The target is a bacterial DUF4258 domain-containing protein: MEHFYRDVPGLGNVAVSRHAQEQMQKGDISESLFQKVLLSPTGSDIPDGQDVIWREREGIRIVILIDPTPNRGAKLVKTVYRVQQQASAHR

The starting antibody Fv, numbered sequentially along each chain, is: VH: QVQLVQSEAEVKKPGSSVKVSCKASGGNFSRDIFSWVRQAPGQGLEWMGGINLAYGFINYAQKFQGRVTITADKSTSTAYMELSSLRSEDTAVYYCARRESSEGGTYYTRKEYWGQGTLVTVSS VL: DIQMTQSPSSLSASVGDRVTITCRASQSDISIVNWYQQKPGKAPKLLIYADEKLQSGVPSRFSGSGSGTDFTLTISSLQPEDFATYYCQQSVNGQYTFGQGTKVEIK

Modelled complex:
Amino acid sequence: MEHFYRDVPGLGNVAVSRHAQEQMQKGDISESLFQKVLLSPTGSDIPDGQDVIWREREGIRIVILIDPTPNRGAKLVKTVYRVQQQASAHR
Amino acid sequence: QVQLVQSEAEVKKPGSSVKVSCKASGGNFSRDIFSWVRQAPGQGLEWMGGINLAYGFINYAQKFQGRVTITADKSTSTAYMELSSLRSEDTAVYYCARRESSEGGTYYTRKEYWGQGTLVTVSS
Amino acid sequence: DIQMTQSPSSLSASVGDRVTITCRASQSDISIVNWYQQKPGKAPKLLIYADEKLQSGVPSRFSGSGSGTDFTLTISSLQPEDFATYYCQQSVNGQYTFGQGTKVEIK
């Protein structure tokens, strides 16, 4: 699975955390679905506080820390999950 | 050099409002995140809310929703926090904190700066 | 109205000791945890952000770890300048909540 993306619309560099990769496996979220949602145009990004956005399409939510990291300024995908009630039960 | 200078200490009566200012210098004010945190005497830290100027996000702690207003004036590089309907338990030091956006600087060495704090005393 | 439970509330330790401070969030695997140091009469200072990332200029004896609901700040070899109160801060669903603090006293 690709762990690092360049030129992501609205975000630039994006890294995928190990936790997010594990959550995609548990939720049966394919890499192609993840990439489709991650790389979509930014028109539906949802703010969550001061430094988190949700990029949400196709029944999944990508939770992104928009604060850049030492890894080439990449924003971090903290987690990914399906957006119905399943995400809240999964803690 | 990034600096944050807050307004002077204030003494207020219950039921009034206070507006604390946080003047920023250096960096790119219009792309930064400003947070407000208070600390009652001898107590811990309490987040009140913040504003992300790069994205236009404003967010308040649920405890203060309806009483707190956070604003910024780009022309004077000043962030503000106003707390209304003051009570004695609002007596605290009020801090502003500034976090630089990645687009505005060297993001790991100068990420977060704090003002000196503003003591607000609420007494009858 | 999410509570972070920080423990211990205070501790005394000798120079050179390994110190561990823990925070437990009430729920959610989307928590982001930061750690702050505050000395008397001073503003807080960010030590660790995004669970484990060391802030620039912070000595490498400080480290953060954890995921889900359990988070730890470790000082591998306590120094005299580490006398302070330490706070965790959780970010969940747009709400930022500090733990109640851990006062570290040097013997």

All structures and binding effects here are computed, so experiments might tell a different story.

The first variant combines heavy Y107R with light S31L. In the starting design, our initial incumbent, heavy Y107 grazes target P70, R72 and G73, while the backbone of light S31 hydrogen-bonds to target K78. With these mutations, the binder is expected to bind about as tightly as before. The pose shifts, the arginine rests against target P68, and the leucine meets target V63 while keeping the backbone bond. The new contacts bring no clear advantage, so the incumbent stays.

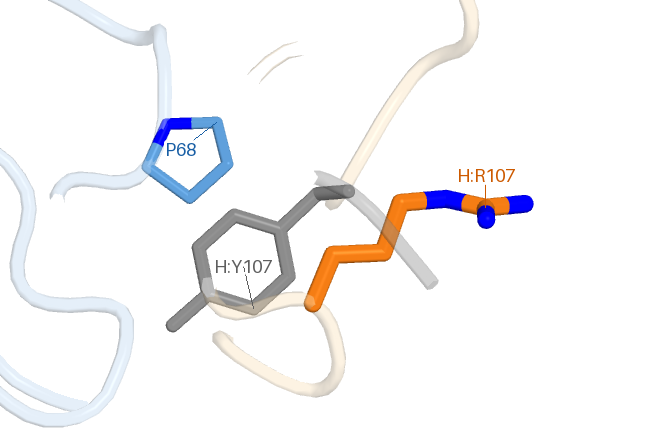
Heavy Y107R near target P68, with the old binder overlaid on the new pose and the old side chain in gray, the new in orange and the target in blue. Only one of the repeated predictions is pictured each time, with dashes for its possible hydrogen bonds; the text goes by what most predictions agree on, which may be fewer bonds.

Heavy Y107V/light N93I changes the same tyrosine, along with an asparagine that brushes target D48 and W54. This pair is predicted to weaken binding. No reliable pose emerges, and the faint original contacts do little to explain the loss.

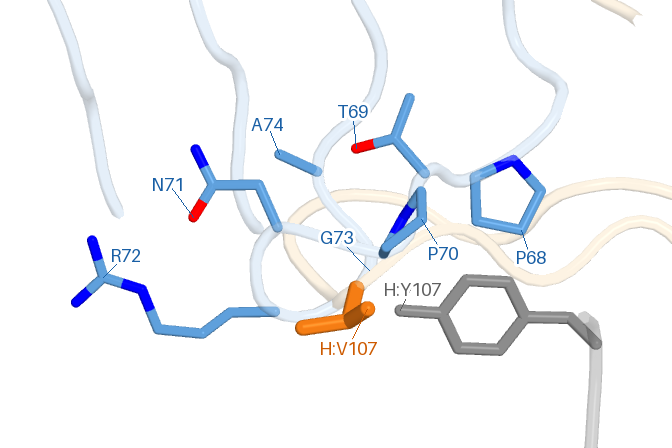
Heavy Y107V overlaid on the incumbent's pose, beside target P68 through A74.

Heavy Y55T/light S31I replaces a tyrosine lying against target I66 and the serine whose backbone bonds to target K78. When the pair is modeled, the complex is destabilized, and its geometry is uncertain. Threonine may be too short to stand in for the ring, though the isoleucine could also be responsible.

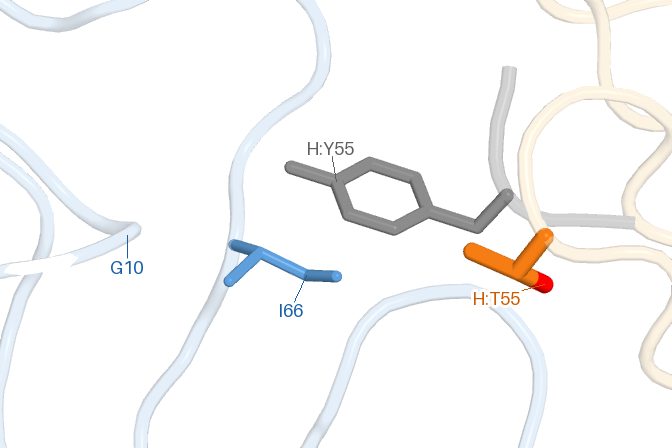
Heavy Y55T with target G10 and I66.

Next comes heavy F57H/S102N. Heavy F57 sits against target P47, Q50 and I53, whereas heavy S102 has no consistent partner. Should these mutations be made, recognition of the target is predicted to deteriorate. There is no dependable structure to inspect, but the more polar histidine may be a poor match for the nonpolar proline and isoleucine.

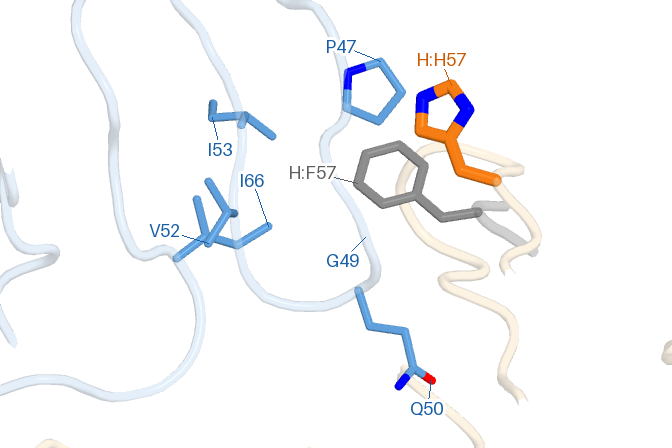
Heavy F57H among target P47, G49, Q50, V52, I53 and I66.

Heavy G50S/S102D alters that same serine and a glycine that only skims target Q50. With both changes, the binder is expected to bind less tightly, and it cannot be placed with confidence. Perhaps there is little room for a side chain at heavy position 50, although the added negative charge is another suspect.

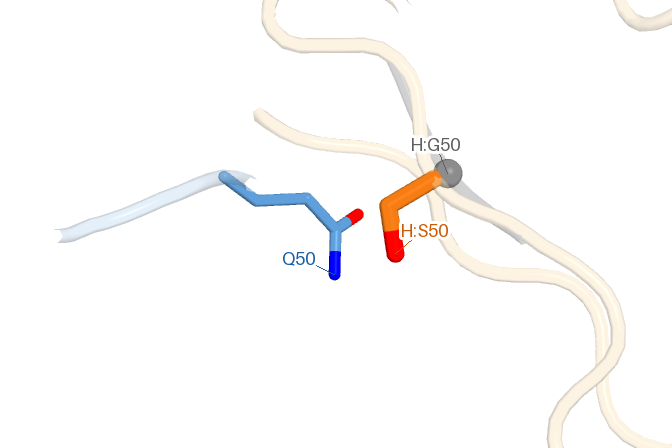
Heavy G50S overlaid on the incumbent's pose, next to target Q50.

Heavy G50L/light S28W puts large hydrophobic side chains in place of the glycine near target Q50 and a serine with no lasting target contact. The combination weakens predicted binding and leaves the pose unresolved. Crowding at the glycine is again plausible, but cannot be separated from the tryptophan's effect.

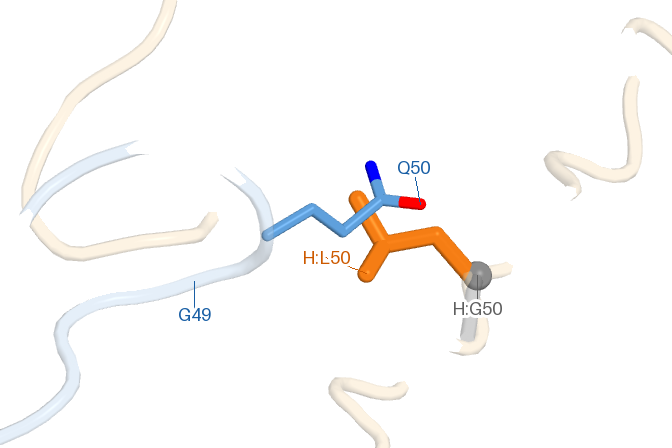
Heavy G50L overlaid on the incumbent's pose, with target G49 and Q50.

Light N93S/Y96H lies in CDR-L3. Light N93 has only glancing contact with target D48 and W54, but light Y96 presses against target Q50 and hydrogen-bonds to its backbone and to target D51. When these mutations are modeled, the complex becomes less stable. No trustworthy pose is available, though the shorter histidine may well fail to reach the tyrosine's partners.

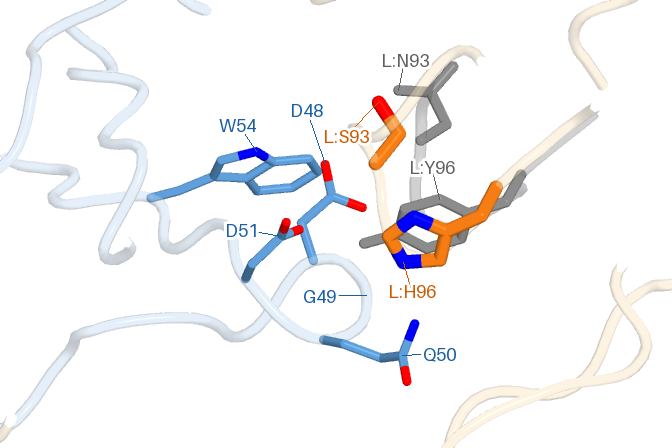
Light N93S/Y96H overlaid on the incumbent's pose, with target D48, G49, Q50, D51 and W54.

Heavy T109K/light K53F changes residues in CDR-H3 and CDR-L2, neither of which steadily touches the target. Should both be made, recognition is expected to improve greatly. Light F53 settles against target T69, P70 and L76, while heavy K109 just grazes target P68. The pose shifts too: heavy Y55 moves from target I66 to I53, and heavy R99 gains a hydrogen bond to the backbone of target Q50 as heavy N52 loses one.

A ring covering the nonpolar proline and leucine is an appealing explanation, but the lysine and the rearrangement may contribute. Both mutations carry forward in the new incumbent.

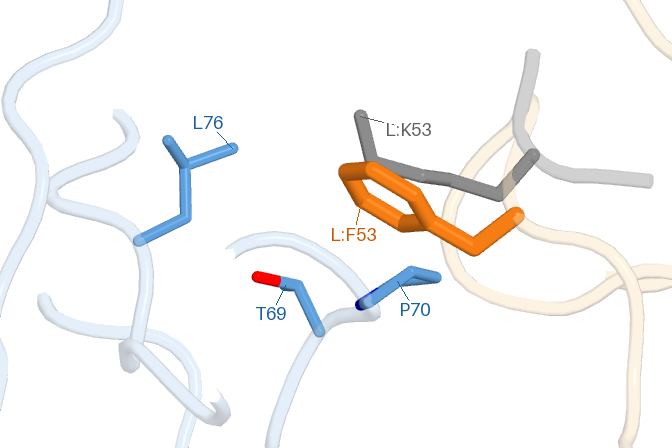
Light K53F with target T69, P70 and L76.

On that background comes heavy E103D/light Y96R. Heavy E103 lightly touches target K75, and light Y96 lies against target Q50 and D51, hydrogen-bonding to the latter. With this pair, the binder is expected to bind more tightly. Light R96 forms a salt bridge with target D51, while heavy D103 remains at the edge of target K75. Heavy Y108 also gains contact with target P70, and light S91 with target D51.

Arginine is longer and more reliably positive than the histidine tried earlier, which probably suits the aspartate, though neither mutation is tested alone. This variant becomes the incumbent.

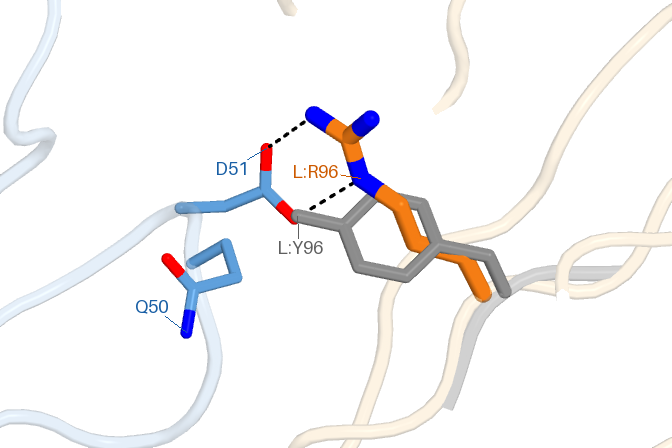
Light Y96R with target Q50 and D51.

Heavy N52D/Y55R introduces opposite charges into CDR-H2, where heavy N52 makes a backbone hydrogen bond with target Q50 and heavy Y55 covers target P47 and I53. When the pair is modeled, the complex is destabilized. The arginine still touches target I53 and bonds to the backbone of target G49, but the aspartate has no steady partner. Target Q50 also loses a hydrogen bond from heavy N59 while gaining one from heavy S35. The rearranged network may simply be a poorer fit, and the incumbent stays.

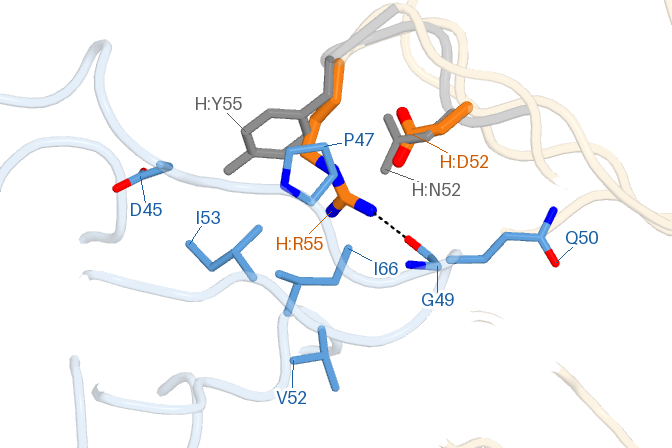
Heavy N52D/Y55R with target residues including P47, G49, Q50 and I53.

Heavy G50N/Y108K replaces the glycine beside target Q50 and a CDR-H3 tyrosine that leans on target P70 and R72. These mutations are predicted to weaken binding severely. With no reliable pose, the cause is a guess: lysine gives up the ring and could bring positive charge near target R72, while asparagine may crowd the glycine's site.

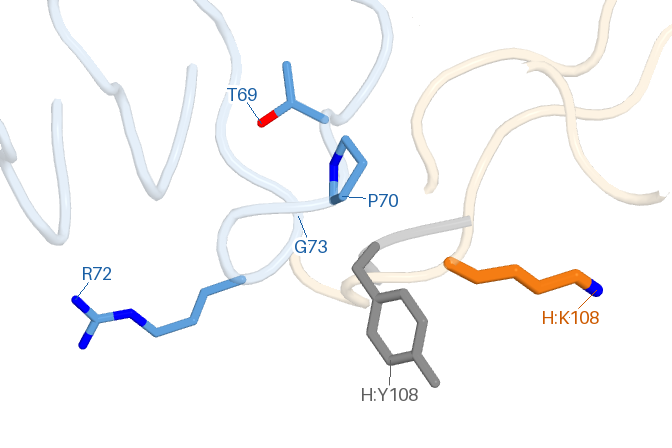
Heavy Y108K with target T69, P70, R72 and G73.

Heavy G50P/Y108K makes the same exchange at the tyrosine facing target P70 and R72, now with proline replacing the glycine near target Q50. Should this pair be made, predicted recognition deteriorates sharply. The proline does fit against target Q50, but the lysine only brushes target P68. Despite some new contacts elsewhere, heavy N59 and R99 lose their hydrogen bonds to target Q50. Both the missing ring and the disturbed bonds probably matter.

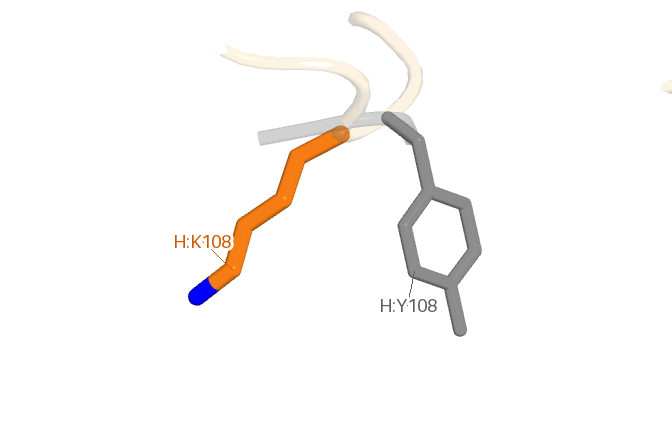
Heavy Y108K, with the old binder overlaid on the new pose.

Heavy R110F/light F53I changes an arginine salt-bridged to target D67 and the phenylalanine resting on target T69, P70 and L76. With these mutations, the binder is expected to bind far less tightly, and its placement is uncertain. Phenylalanine cannot form the salt bridge, and isoleucine may cover the nonpolar patch less well than a flat ring. Either could account for the drop.

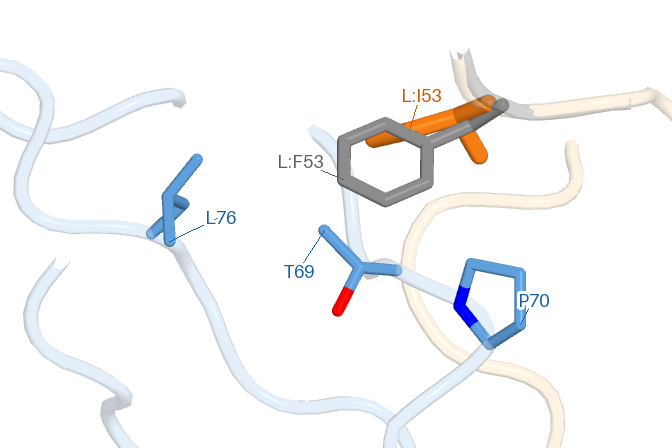
Light F53I overlaid on the incumbent's pose, with target T69, P70 and L76.

Heavy Y55W/Y108F swaps tyrosines for other aromatics, the first at target P47 and I53 and the second at target P70 and R72. When the pair is modeled, the complex is greatly destabilized. Both new rings find partners: the tryptophan meets target L11, I53 and I66, and the phenylalanine meets target T69 and P70. However, heavy N59 and R99 lose their hydrogen bonds to target Q50, and heavy R99 loses its salt bridge to target D51. The altered packing seems to come at the expense of polar contacts.

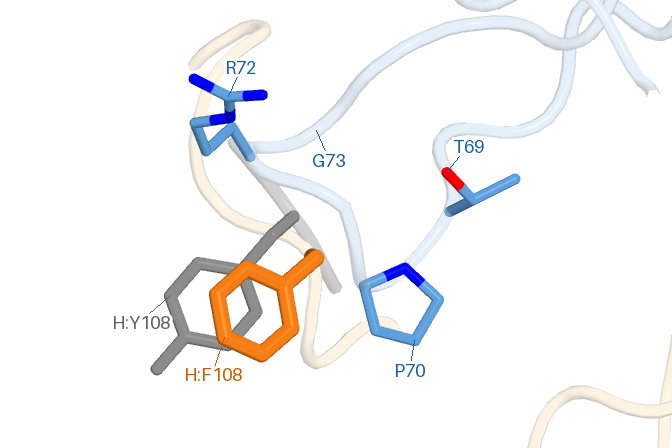
Heavy Y108F with target T69, P70, R72 and G73.

Heavy Y55F/Y108L removes the hydroxyl from the tyrosine on target P47 and I53, and the whole ring from the one on target P70 and R72. This combination is predicted to weaken binding greatly. The phenylalanine contacts target I66 instead, the leucine scarcely reaches target P68, and heavy R99 again loses its bond to the backbone of target Q50. The tyrosines may help position their neighbors in a way that hydrophobicity alone does not.

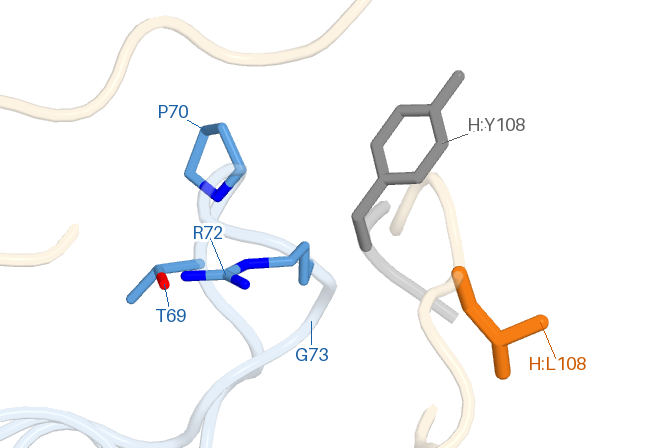
Heavy Y108L with target T69, P70, R72 and G73.

The best design overall carries heavy E103D/T109K and light K53F/Y96R. It has a confidently modeled interface and is predicted to bind far better than the starting Fv: VH: QVQLVQSEAEVKKPGSSVKVSCKASGGNFSRDIFSWVRQAPGQGLEWMGGINLAYGFINYAQKFQGRVTITADKSTSTAYMELSSLRSEDTAVYYCARRESSDGGTYYKRKEYWGQGTLVTVSS VL: DIQMTQSPSSLSASVGDRVTITCRASQSDISIVNWYQQKPGKAPKLLIYADEFLQSGVPSRFSGSGSGTDFTLTISSLQPEDFATYYCQQSVNGQRTFGQGTKVEIK

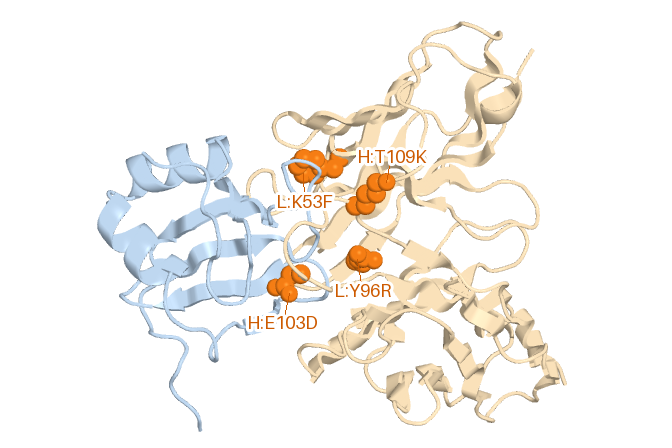
The whole final complex, with the target in pale blue, the binder in pale orange and the mutated side chains as orange spheres.

The predictions favor a binder that meets this target's acidic residues with arginines: light R96 at target D51, heavy R110 at target D67, and heavy R99 at both. Light D51 supplies the reverse pairing with target K78. Target Q50 is best served by hydrogen bonds from heavy N52, N59 and R99, with heavy I33 packed alongside.

They also favor aromatic rings around the target's prolines. Light F53 covers target T69, P70 and L76, heavy Y108 lies on target P70 and R72, and heavy Y55 and F57 share target P47. The smaller nonpolar side chains of light I32 and A50 meet target L65.

The changes to avoid are replacing heavy G50, exchanging heavy Y55 or Y108 even for another aromatic, putting histidine at heavy 57 or light 96, and giving up heavy R110 together with light F53. Each was tried alongside another mutation, so individual blame remains uncertain. Still, the modeled poses suggest that extra packing is a poor trade when it disturbs the polar network around target Q50 and D51.